# Designing an antibody Fv against holo-[acyl-carrier-protein] synthase

The target was holo-[acyl-carrier-protein] synthase from Mycoplasmatota: MVGIDLVKVSRFNNKTDEFVKKILSDYEQKIFKEVHPDKKPLFLARAWALKEAIFKADNSQADFSKIVVYKKDNKWCSNGFELSISHEGSLLIAIAIKKGKNEC

The starting Fv, with its heavy (H:) and light (L:) chains each numbered sequentially, was: VH: EVQLVESGGGLVKPGGSLKLSCAASGFKFKKFAMSWVRQTPEKRLELVAHIYSRSGETYYPDTVKGRFTISRDNAKNTLYLQMSSLKSEDTAMYYCTRDNHQDLRMDYWGQGTTLTVSS VL: DIVMTQSHKFMSTSVGDRVSITCKASQDVVPFLAWYQQRPGQSPKLLIYSANNRHTGVPDRFTGSGSGTDFTFTISSVQAEDLAVYYCQQRPMLHLTFGGGTKLEIK

This is the structural model for those sequences.
Amino acid sequence: MVGIDLVKVSRFNNKTDEFVKKILSDYEQKIFKEVHPDKKPLFLARAWALKEAIFKADNSQADFSKIVVYKKDNKWCSNGFELSISHEGSLLIAIAIKKGKNEC
Amino acid sequence: EVQLVESGGGLVKPGGSLKLSCAASGFKFKKFAMSWVRQTPEKRLELVAHIYSRSGETYYPDTVKGRFTISRDNAKNTLYLQMSSLKSEDTAMYYCTRDNHQDLRMDYWGQGTTLTVSS
Amino acid sequence: DIVMTQSHKFMSTSVGDRVSITCKASQDVVPFLAWYQQRPGQSPKLLIYSANNRHTGVPDRFTGSGSGTDFTFTISSVQAEDLAVYYCQQRPMLHLTFGGGTKLEIK
Repeated sequence: MVGIDLVKVSRFNNKTDEFVKKILSDYEQKIFKEVHPDKKPLFLARAWALKEAIFKADNSQADFSKIVVYKKDNKWCSNGFELSISHEGSLLIAIAIKKGKNEC
Repeated sequence: EVQLVESGGGLVKPGGSLKLSCAASGFKFKKFAMSWVRQTPEKRLELVAHIYSRSGETYYPDTVKGRFTISRDNAKNTLYLQMSSLKSEDTAMYYCTRDNHQDLRMDYWGQGTTLTVSS
Repeated sequence: DIVMTQSHKFMSTSVGDRVSITCKASQDVVPFLAWYQQRPGQSPKLLIYSANNRHTGVPDRFTGSGSGTDFTFTISSVQAEDLAVYYCQQRPMLHLTFGGGTKLEIK
């Protein structure tokens, strides 16, 4: 099962606290509060694109606030998925490949 | 070269108030989240309060919410903990910590200041 | 709240031995677990973050492993200066919680 999502980073300019709470897990919200304002749209765009890709790879992952995405050892991670991102100019693309029960 | 120095601890009667201070040096204080962590006589470690660097938002566990207030003065590189309605259960060594959310670690701790709440 | 359990409050070992300390979380904490060392009379010192990353200046003999709910901290060849209490800490929740500590004694 594979999912892919493409977004414009500018789509995530000036998002409300309610939007943020809908798409970010508690962990991600904790990080987001420390992100420089100029980098907040990119942060949200990455989270959104990764979670849309995850949802397309596994439709049971419909509540984005319950999905945790993070970077460890220069690799994007979420439990049960292989992830990759590419970002060029205003565009960001994410891919998710569903794995069996495994660890990132 | 990073240093965190706590002060203001002492003996206080139940119901009393006390303000702790933590002087920070050797780093850009305003760029870091800060926390107070206490160590009970039983050697348990407990988060007491947290303050974000950019948003200024605060967090308190239920055990101290409404009684303790964390604040910071970025011009003086100083973290504060105002404590009121003190209970014997608040007796502990209080540590100031630098809490880096980007790296998910409390990477520097002060030496601590002791609060004793006793009749 | 996430409860962090260190099942052994005390462990005894000898210089040169390999020792492992365990920590169990009541909920999945992903790999966001830290290990701290507290030597007698000193404040806690960070050794391991994100389950298996050594903090700057931490000797190679200290390693961490695990994910989800089950975590292990290992000293591959214990030294006399490793006499300390070791605490685990979960990081994902705003209410950061610590394990009860494991005191390592050197024979």

Every structure and binding outcome here came from computation, and none from measurement.

## The heavy-chain loops and their light-chain partners

We begin with H:Q102E, in CDR-H3, for which binding was predicted to hold at about the starting level. The substitution turned a neutral amide into an acid of similar size. Neither Fv could be placed reliably on the target, so there were no contacts to compare, and the starting design remained the current lead.

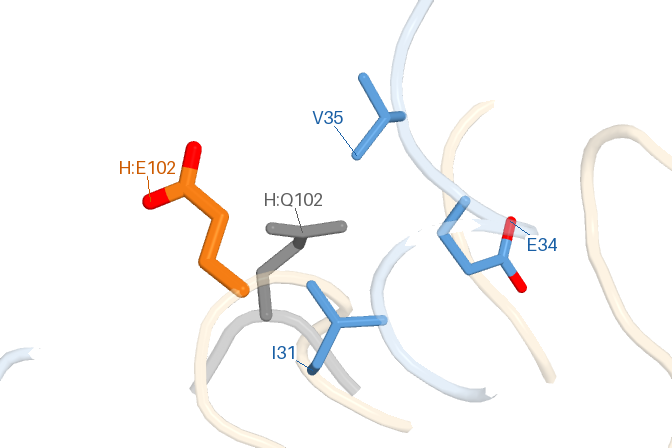
H:Q102E near target I31, E34 and V35, with the old side chain in gray, the new one in orange and target residues in blue. These views use one predicted model apiece and draw its polar contacts as dashes; the text goes by what most predictions agree on, which may be fewer bonds.

The H:Y52I variant was expected to lose affinity. Here CDR-H2 gave up an aromatic ring and its hydroxyl for a branched aliphatic side chain. The docking stayed uncertain, so the loss could not be tied to a contact.

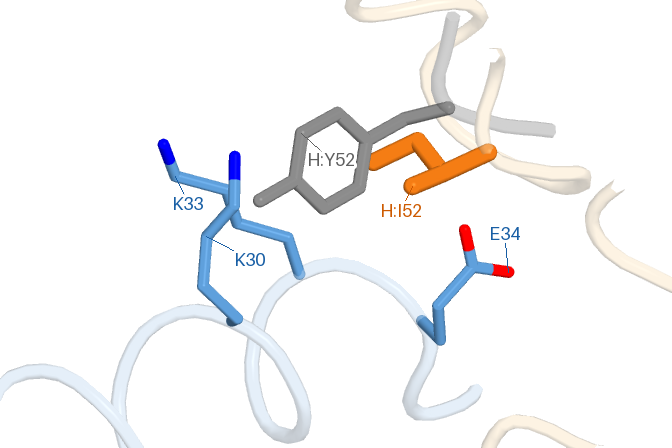
H:Y52I with target K30, K33 and E34.

Modeling suggested that H:E57S with L:R91K loosened binding. The first removed a negative charge from CDR-H2, while the second kept a positive charge in CDR-L3 but changed its shape. With no dependable pose, we could not say which mattered.

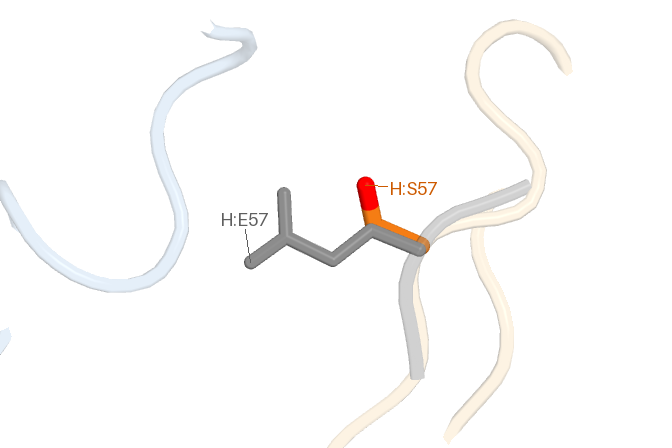
H:E57S, with the old binder laid onto the new pose and no target residue close enough to draw.

The variant carrying H:R54S and L:S50L also lost predicted affinity. A long, basic side chain in CDR-H2 became short and neutral, and a small polar one in CDR-L2 became hydrophobic. Again, no trustworthy interface emerged to explain the result.

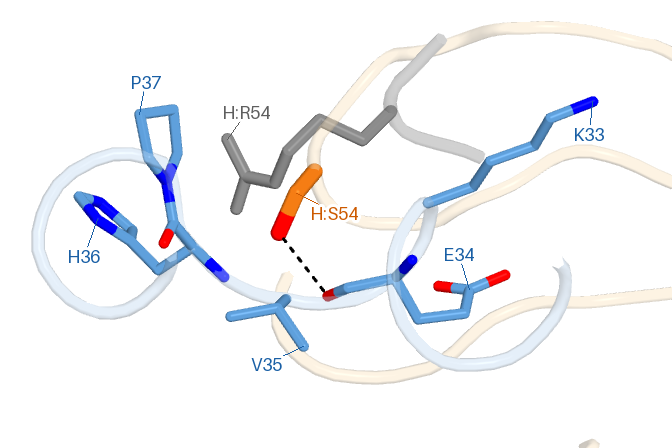
H:R54S beside target K33, E34, V35, H36 and P37.

Set against the current lead, the H:Y52Q and H:R54E variant was a weaker binder in the prediction. It removed the ring and reversed a nearby charge within CDR-H2, and its position on the target remained unresolved.

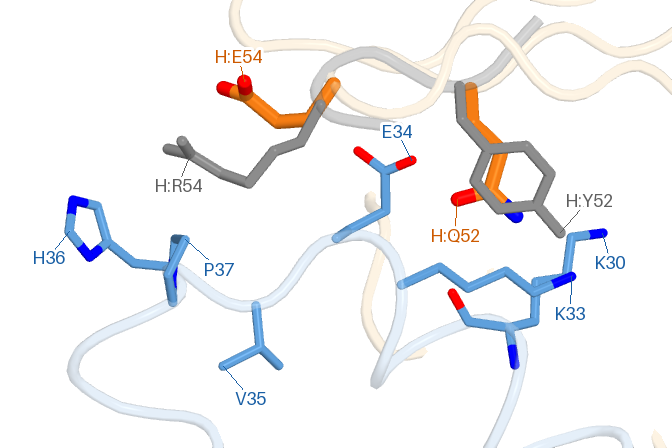
H:Y52Q and H:R54E with target K30 and the stretch from K33 to P37.

For H:Y52H alone, the computed consequence was poorer binding. Histidine kept an aromatic ring, although a smaller and more polar one. There were still no reliable contacts, but isoleucine and histidine had each fallen short, which hinted that tyrosine's larger ring or its hydroxyl was useful.

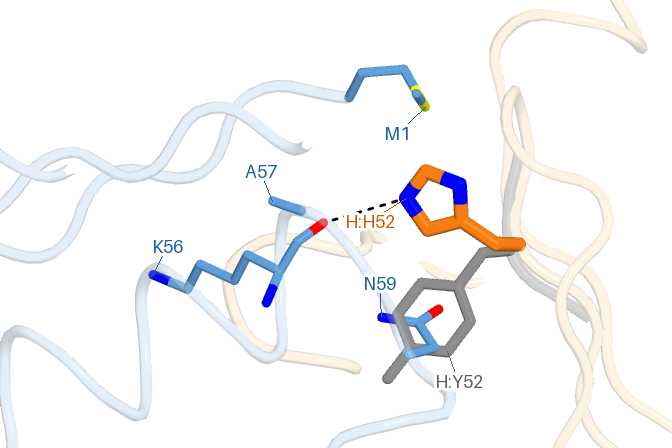
H:Y52H, with the old binder laid onto the new pose, near target M1, K56, A57 and N59.

Combining H:A33G with L:L94Y was expected to cost affinity. Glycine allows more backbone freedom in CDR-H1, and tyrosine adds bulk to CDR-L3. Either could have been responsible, and the uncertain model did not distinguish them.

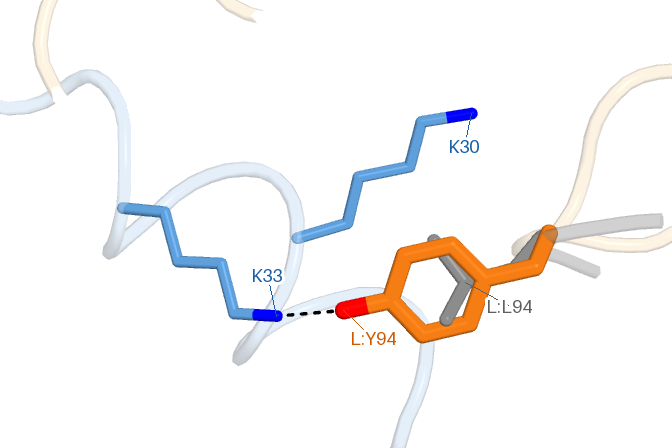
L:L94Y with target K30 and K33.

The model suggested that H:R105V weakened binding as well. This replaced a flexible, charged side chain in CDR-H3 with a compact hydrophobic one. No convincing pose was found before or after, and the starting design was still the current lead.

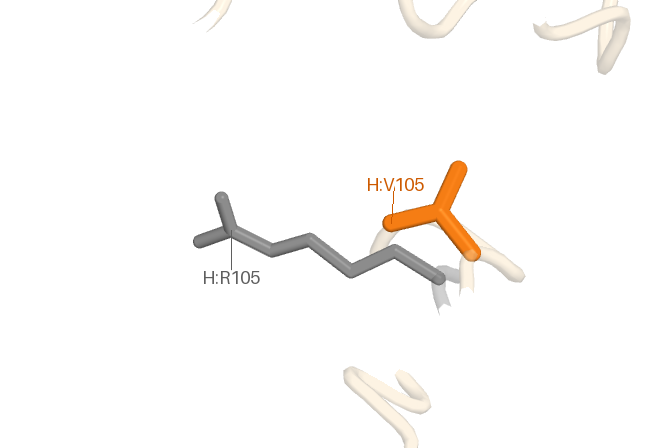
H:R105V, with no target residue near enough to be drawn.

## CDR-L3, CDR-H2 and CDR-L1

The L:R91Y variant gained a great deal of predicted affinity and became the current lead. Where the arginine design had no settled orientation, this one docked confidently, with the backbone of L:Y91 hydrogen-bonded to K30 on a target helix.

Because that bond used the main chain, it did not by itself explain the preference for tyrosine. The ring may have helped shape CDR-L3, and removing a positive charge may have eased the approach to the target lysine. Both ideas fit the earlier variant with lysine at this position, which had not docked reliably.

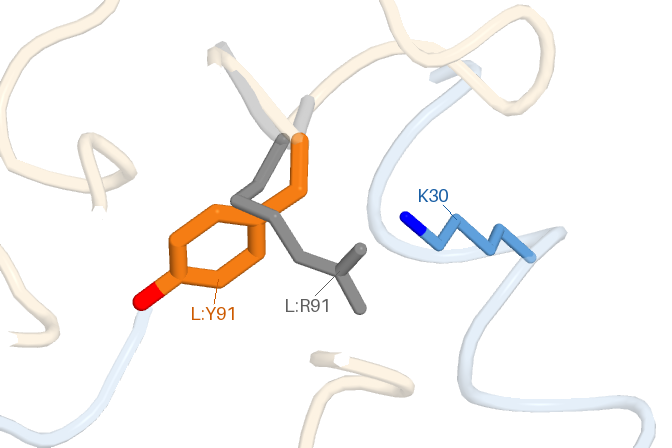
L:R91Y with target K30.

Against this new lead, the H:R54G and H:S55P variant was modeled as a far weaker binder. H:R54 had rested against target H36, in a loop just beyond the helix, while H:S55 had made no consistent contact. After the substitutions, the pose was no longer dependable. Losing the arginine's packing could have mattered, but so could placing flexible glycine beside rigid proline in CDR-H2.

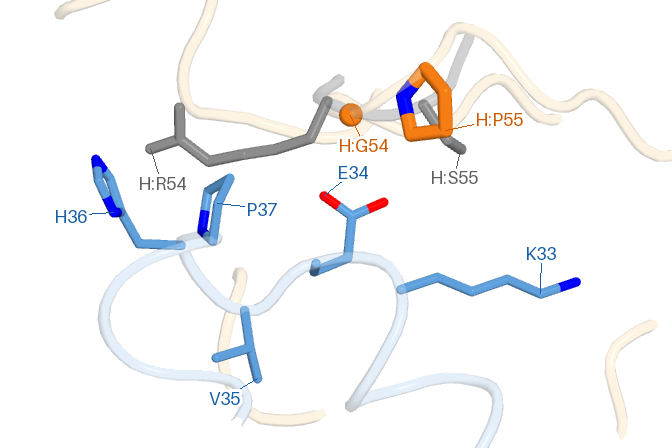
H:R54G and H:S55P beside target K33, E34, V35, H36 and P37.

Next came L:P31M with L:L94E, for which binding was predicted to worsen. Locally, both looked reasonable. In CDR-L1, proline had packed against target Y70, and methionine reached both Y70 and K72. In CDR-L3, glutamate kept the leucine's contact with target K30 and added a salt bridge to target K33.

Elsewhere, however, hydrogen bonds disappeared: from the H:A33 backbone to target E34, from L:N53 to target D73, and from the L:Y91 backbone to target K30. The local gains seem to have come at the expense of the wider fit, and neither substitution was kept.

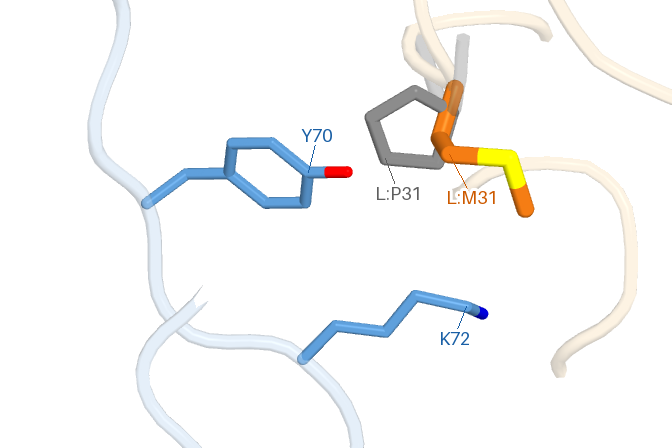
L:P31M with target Y70 and K72.

The H:R54P and L:Y91S variant was expected to lose much of its affinity. The current lead had H:R54 against target H36 and the L:Y91 backbone bonded to target K30, whereas this variant could not be docked with confidence. Serine has the same backbone groups as tyrosine, but may not have held them in the same place. The proline in CDR-H2 was an equally possible cause.

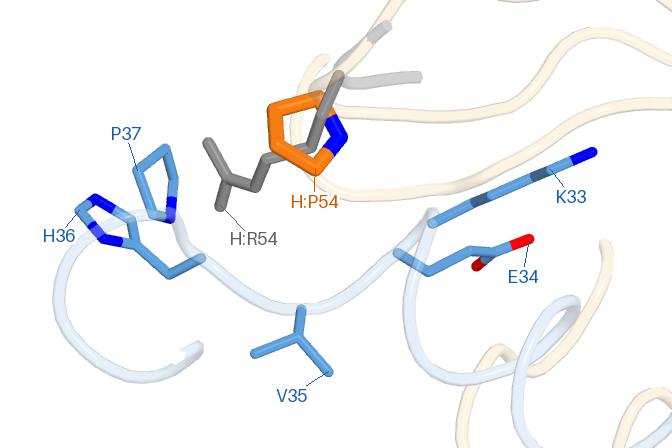
H:R54P beside target K33, E34, V35, H36 and P37.

## The light chain around target Y27

The calculation suggested that L:P92Y greatly loosened binding. This CDR-L3 proline had packed against target Y27, and with tyrosine in its place the Fv had no reliable pose. Proline restricts the backbone and takes up little room, so the substitution may have disturbed the loop or introduced a ring that its surroundings could not accommodate.

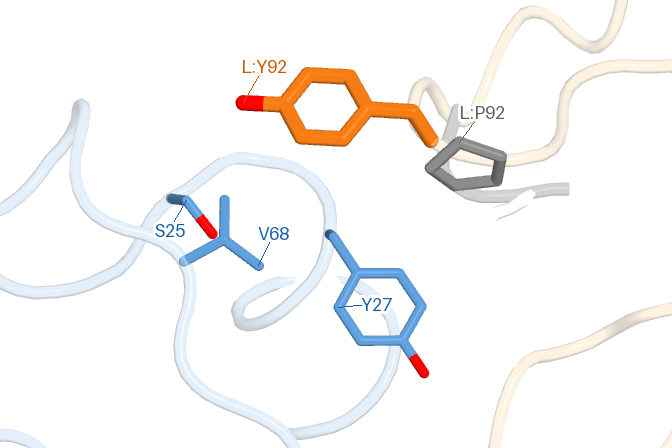
L:P92Y with target S25, Y27 and V68.

The variant pairing L:L33V with the same L:P92Y gained predicted affinity and became the current lead, carrying both forward. L:Y92 now lay against target D26 as well as Y27. Other contacts appeared too: the H:D103 backbone bonded to target K30, L:V30 packed against target V68, and L:S50 formed a hydrogen bond with target K72.

Notice that L:33, in CDR-L1, had no stable target contact as either leucine or valine. Yet it was the only difference from the preceding variant. The smaller side chain perhaps let the light-chain loops settle in a way that accommodated the tyrosine. L:L33V was not tried alone, so its independent value remained unknown.

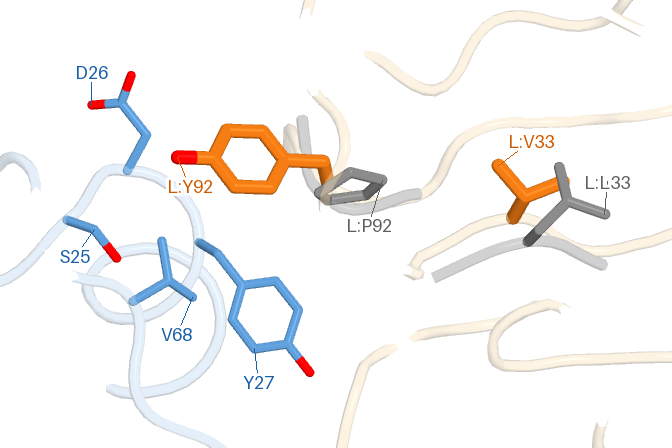
L:P92Y and L:L33V, with target S25, D26, Y27 and V68.

## The loops facing the target helix

Compared with the current lead, the H:Y52R variant was a much weaker binder by prediction. Tyrosine had hydrogen-bonded to the backbone of target K30 and packed against target K33 and E34. With arginine, the docking became uncertain. A positive charge between two lysines may have been unwelcome, but uncharged replacements had also fared poorly. The broader inference was that this stretch of helix suited tyrosine's flat ring and polar tip.

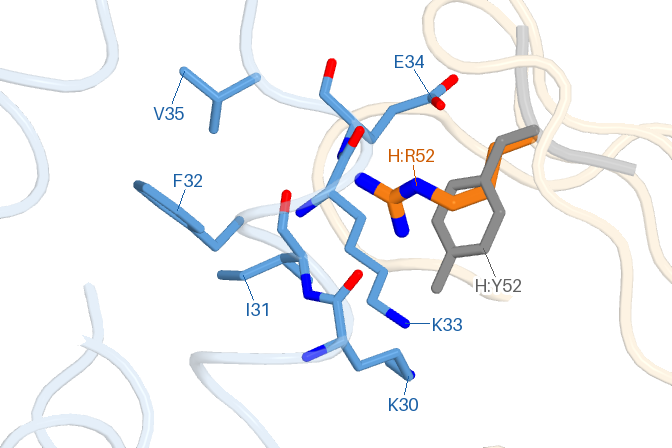
H:Y52R, laid onto the earlier design's pose, with target residues K30 through V35.

For H:F32S with L:Y92V, the computed result was a steep fall in binding. H:F32, in CDR-H1, had only grazed target E34, while L:Y92 had covered target D26 and Y27. The variant lacked both rings and had no secure pose. Valine offers less packing surface, but the phenylalanine may also have supported its own loop, so the blame could not be assigned.

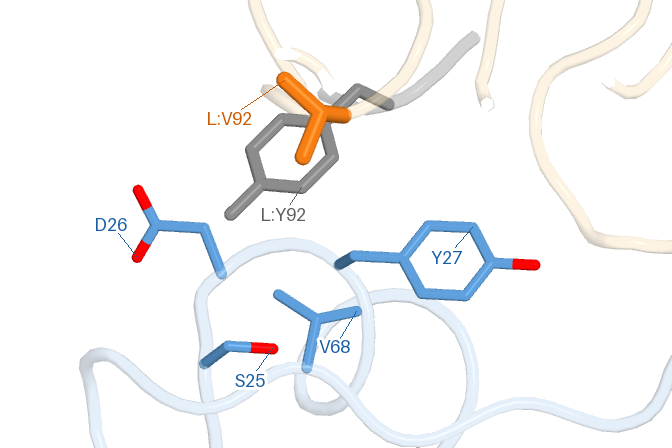
L:Y92V with target S25, D26, Y27 and V68.

The H:K31I and H:D103S variant was expected to suffer a large loss of affinity. H:K31, in CDR-H1, had made only marginal contact with target E34, and H:D103, in CDR-H3, had bonded through its backbone to target K30. Confidence in the pose vanished once both were replaced. Those contacts did not fully explain the loss, although each substitution removed a charge complementary to the nearby target residue.

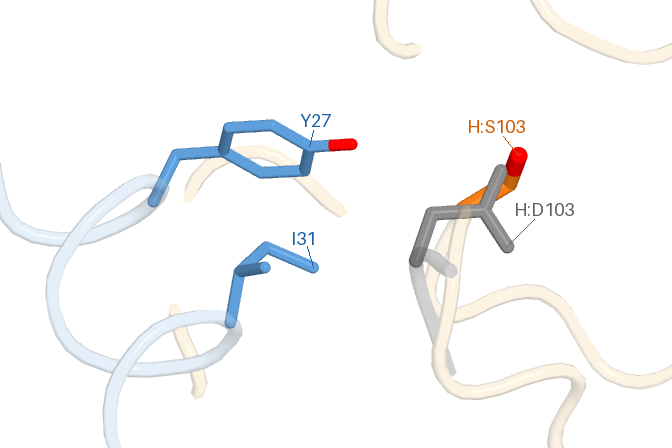
H:D103S with target Y27 and I31.

The modeled complex suggested that L:M93N with L:L94D tightened binding, and both were kept. At L:93, asparagine brushed target D26 and K30 much as methionine had. At L:94, leucine's packing against target K30 gave way to a salt bridge between aspartate and target K33. Across the interface, H:Y52 gained packing against target K30 and H:R54 against target E34. Hydrogen bonds were lost between the H:A33 backbone and target E34, and between H:Y52 and the target K30 backbone.

An acid beside these lysines made chemical sense, but glutamate had formed a salt bridge to the same residue in a variant that fared worse. The shorter aspartate may have fitted better, or the accompanying substitutions and different lead may have made the difference.

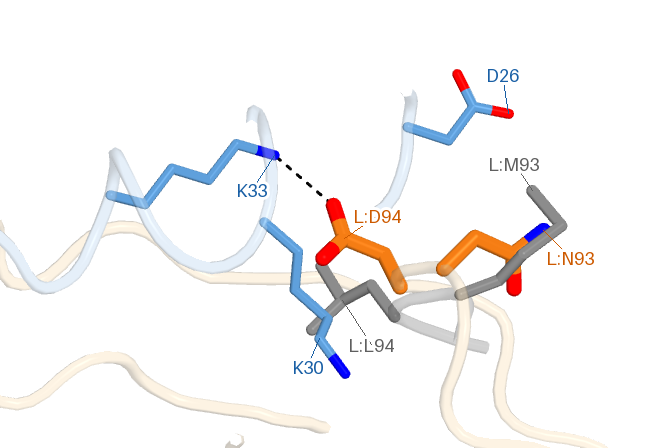
L:M93N and L:L94D with target D26, K30 and K33.

## What this target wants from a binder

That variant was the best overall, with far stronger predicted binding than the start and a confidently modeled interface. It carried L:L33V, L:R91Y, L:P92Y, L:M93N and L:L94D, and its heavy chain was unchanged.

Its sequence was: VH: EVQLVESGGGLVKPGGSLKLSCAASGFKFKKFAMSWVRQTPEKRLELVAHIYSRSGETYYPDTVKGRFTISRDNAKNTLYLQMSSLKSEDTAMYYCTRDNHQDLRMDYWGQGTTLTVSS VL: DIVMTQSHKFMSTSVGDRVSITCKASQDVVPFVAWYQQRPGQSPKLLIYSANNRHTGVPDRFTGSGSGTDFTFTISSVQAEDLAVYYCQQYYNDHLTFGGGTKLEIK

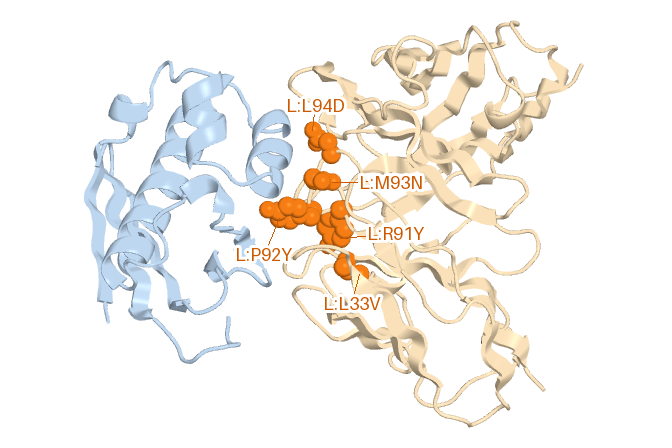
The final complex, with the target in pale blue, the binder in pale orange and side chains that differ from the start as orange spheres.

The predictions favored a binder that surrounded the target helix running from D26 to E34. Target K30 took hydrogen bonds from the backbones of L:Y91 and H:D103, with H:Y52 and H:L104 packed against it. Target K33 paired with the acids H:E57 and L:D94. Target E34 was hydrogen-bonded by H:S53 and the backbone of H:R54, whose long side chain also reached target H36.

Beside this lay a patch that suited rings and hydrophobic side chains. L:Y92 covered target D26, Y27 and V68, L:F32 met target Y27 and Y70, and L:V30 and L:P31 added packing around target Y70. At the edge, the small polar residues L:S50, L:N52 and L:N53 bonded to target K72, with L:N53 also reaching target D73.

The models therefore favored tyrosine at H:52 and L:91, tyrosine at L:92 when accompanied by valine at L:33, and acids facing target K33. They argued against replacing H:Y52 or having a positive charge at L:91. More tentatively, since those substitutions came in pairs, they argued against disturbing H:R54, L:P31 or H:D103. Above all, they favored a new contact only when the surrounding loops could accommodate it.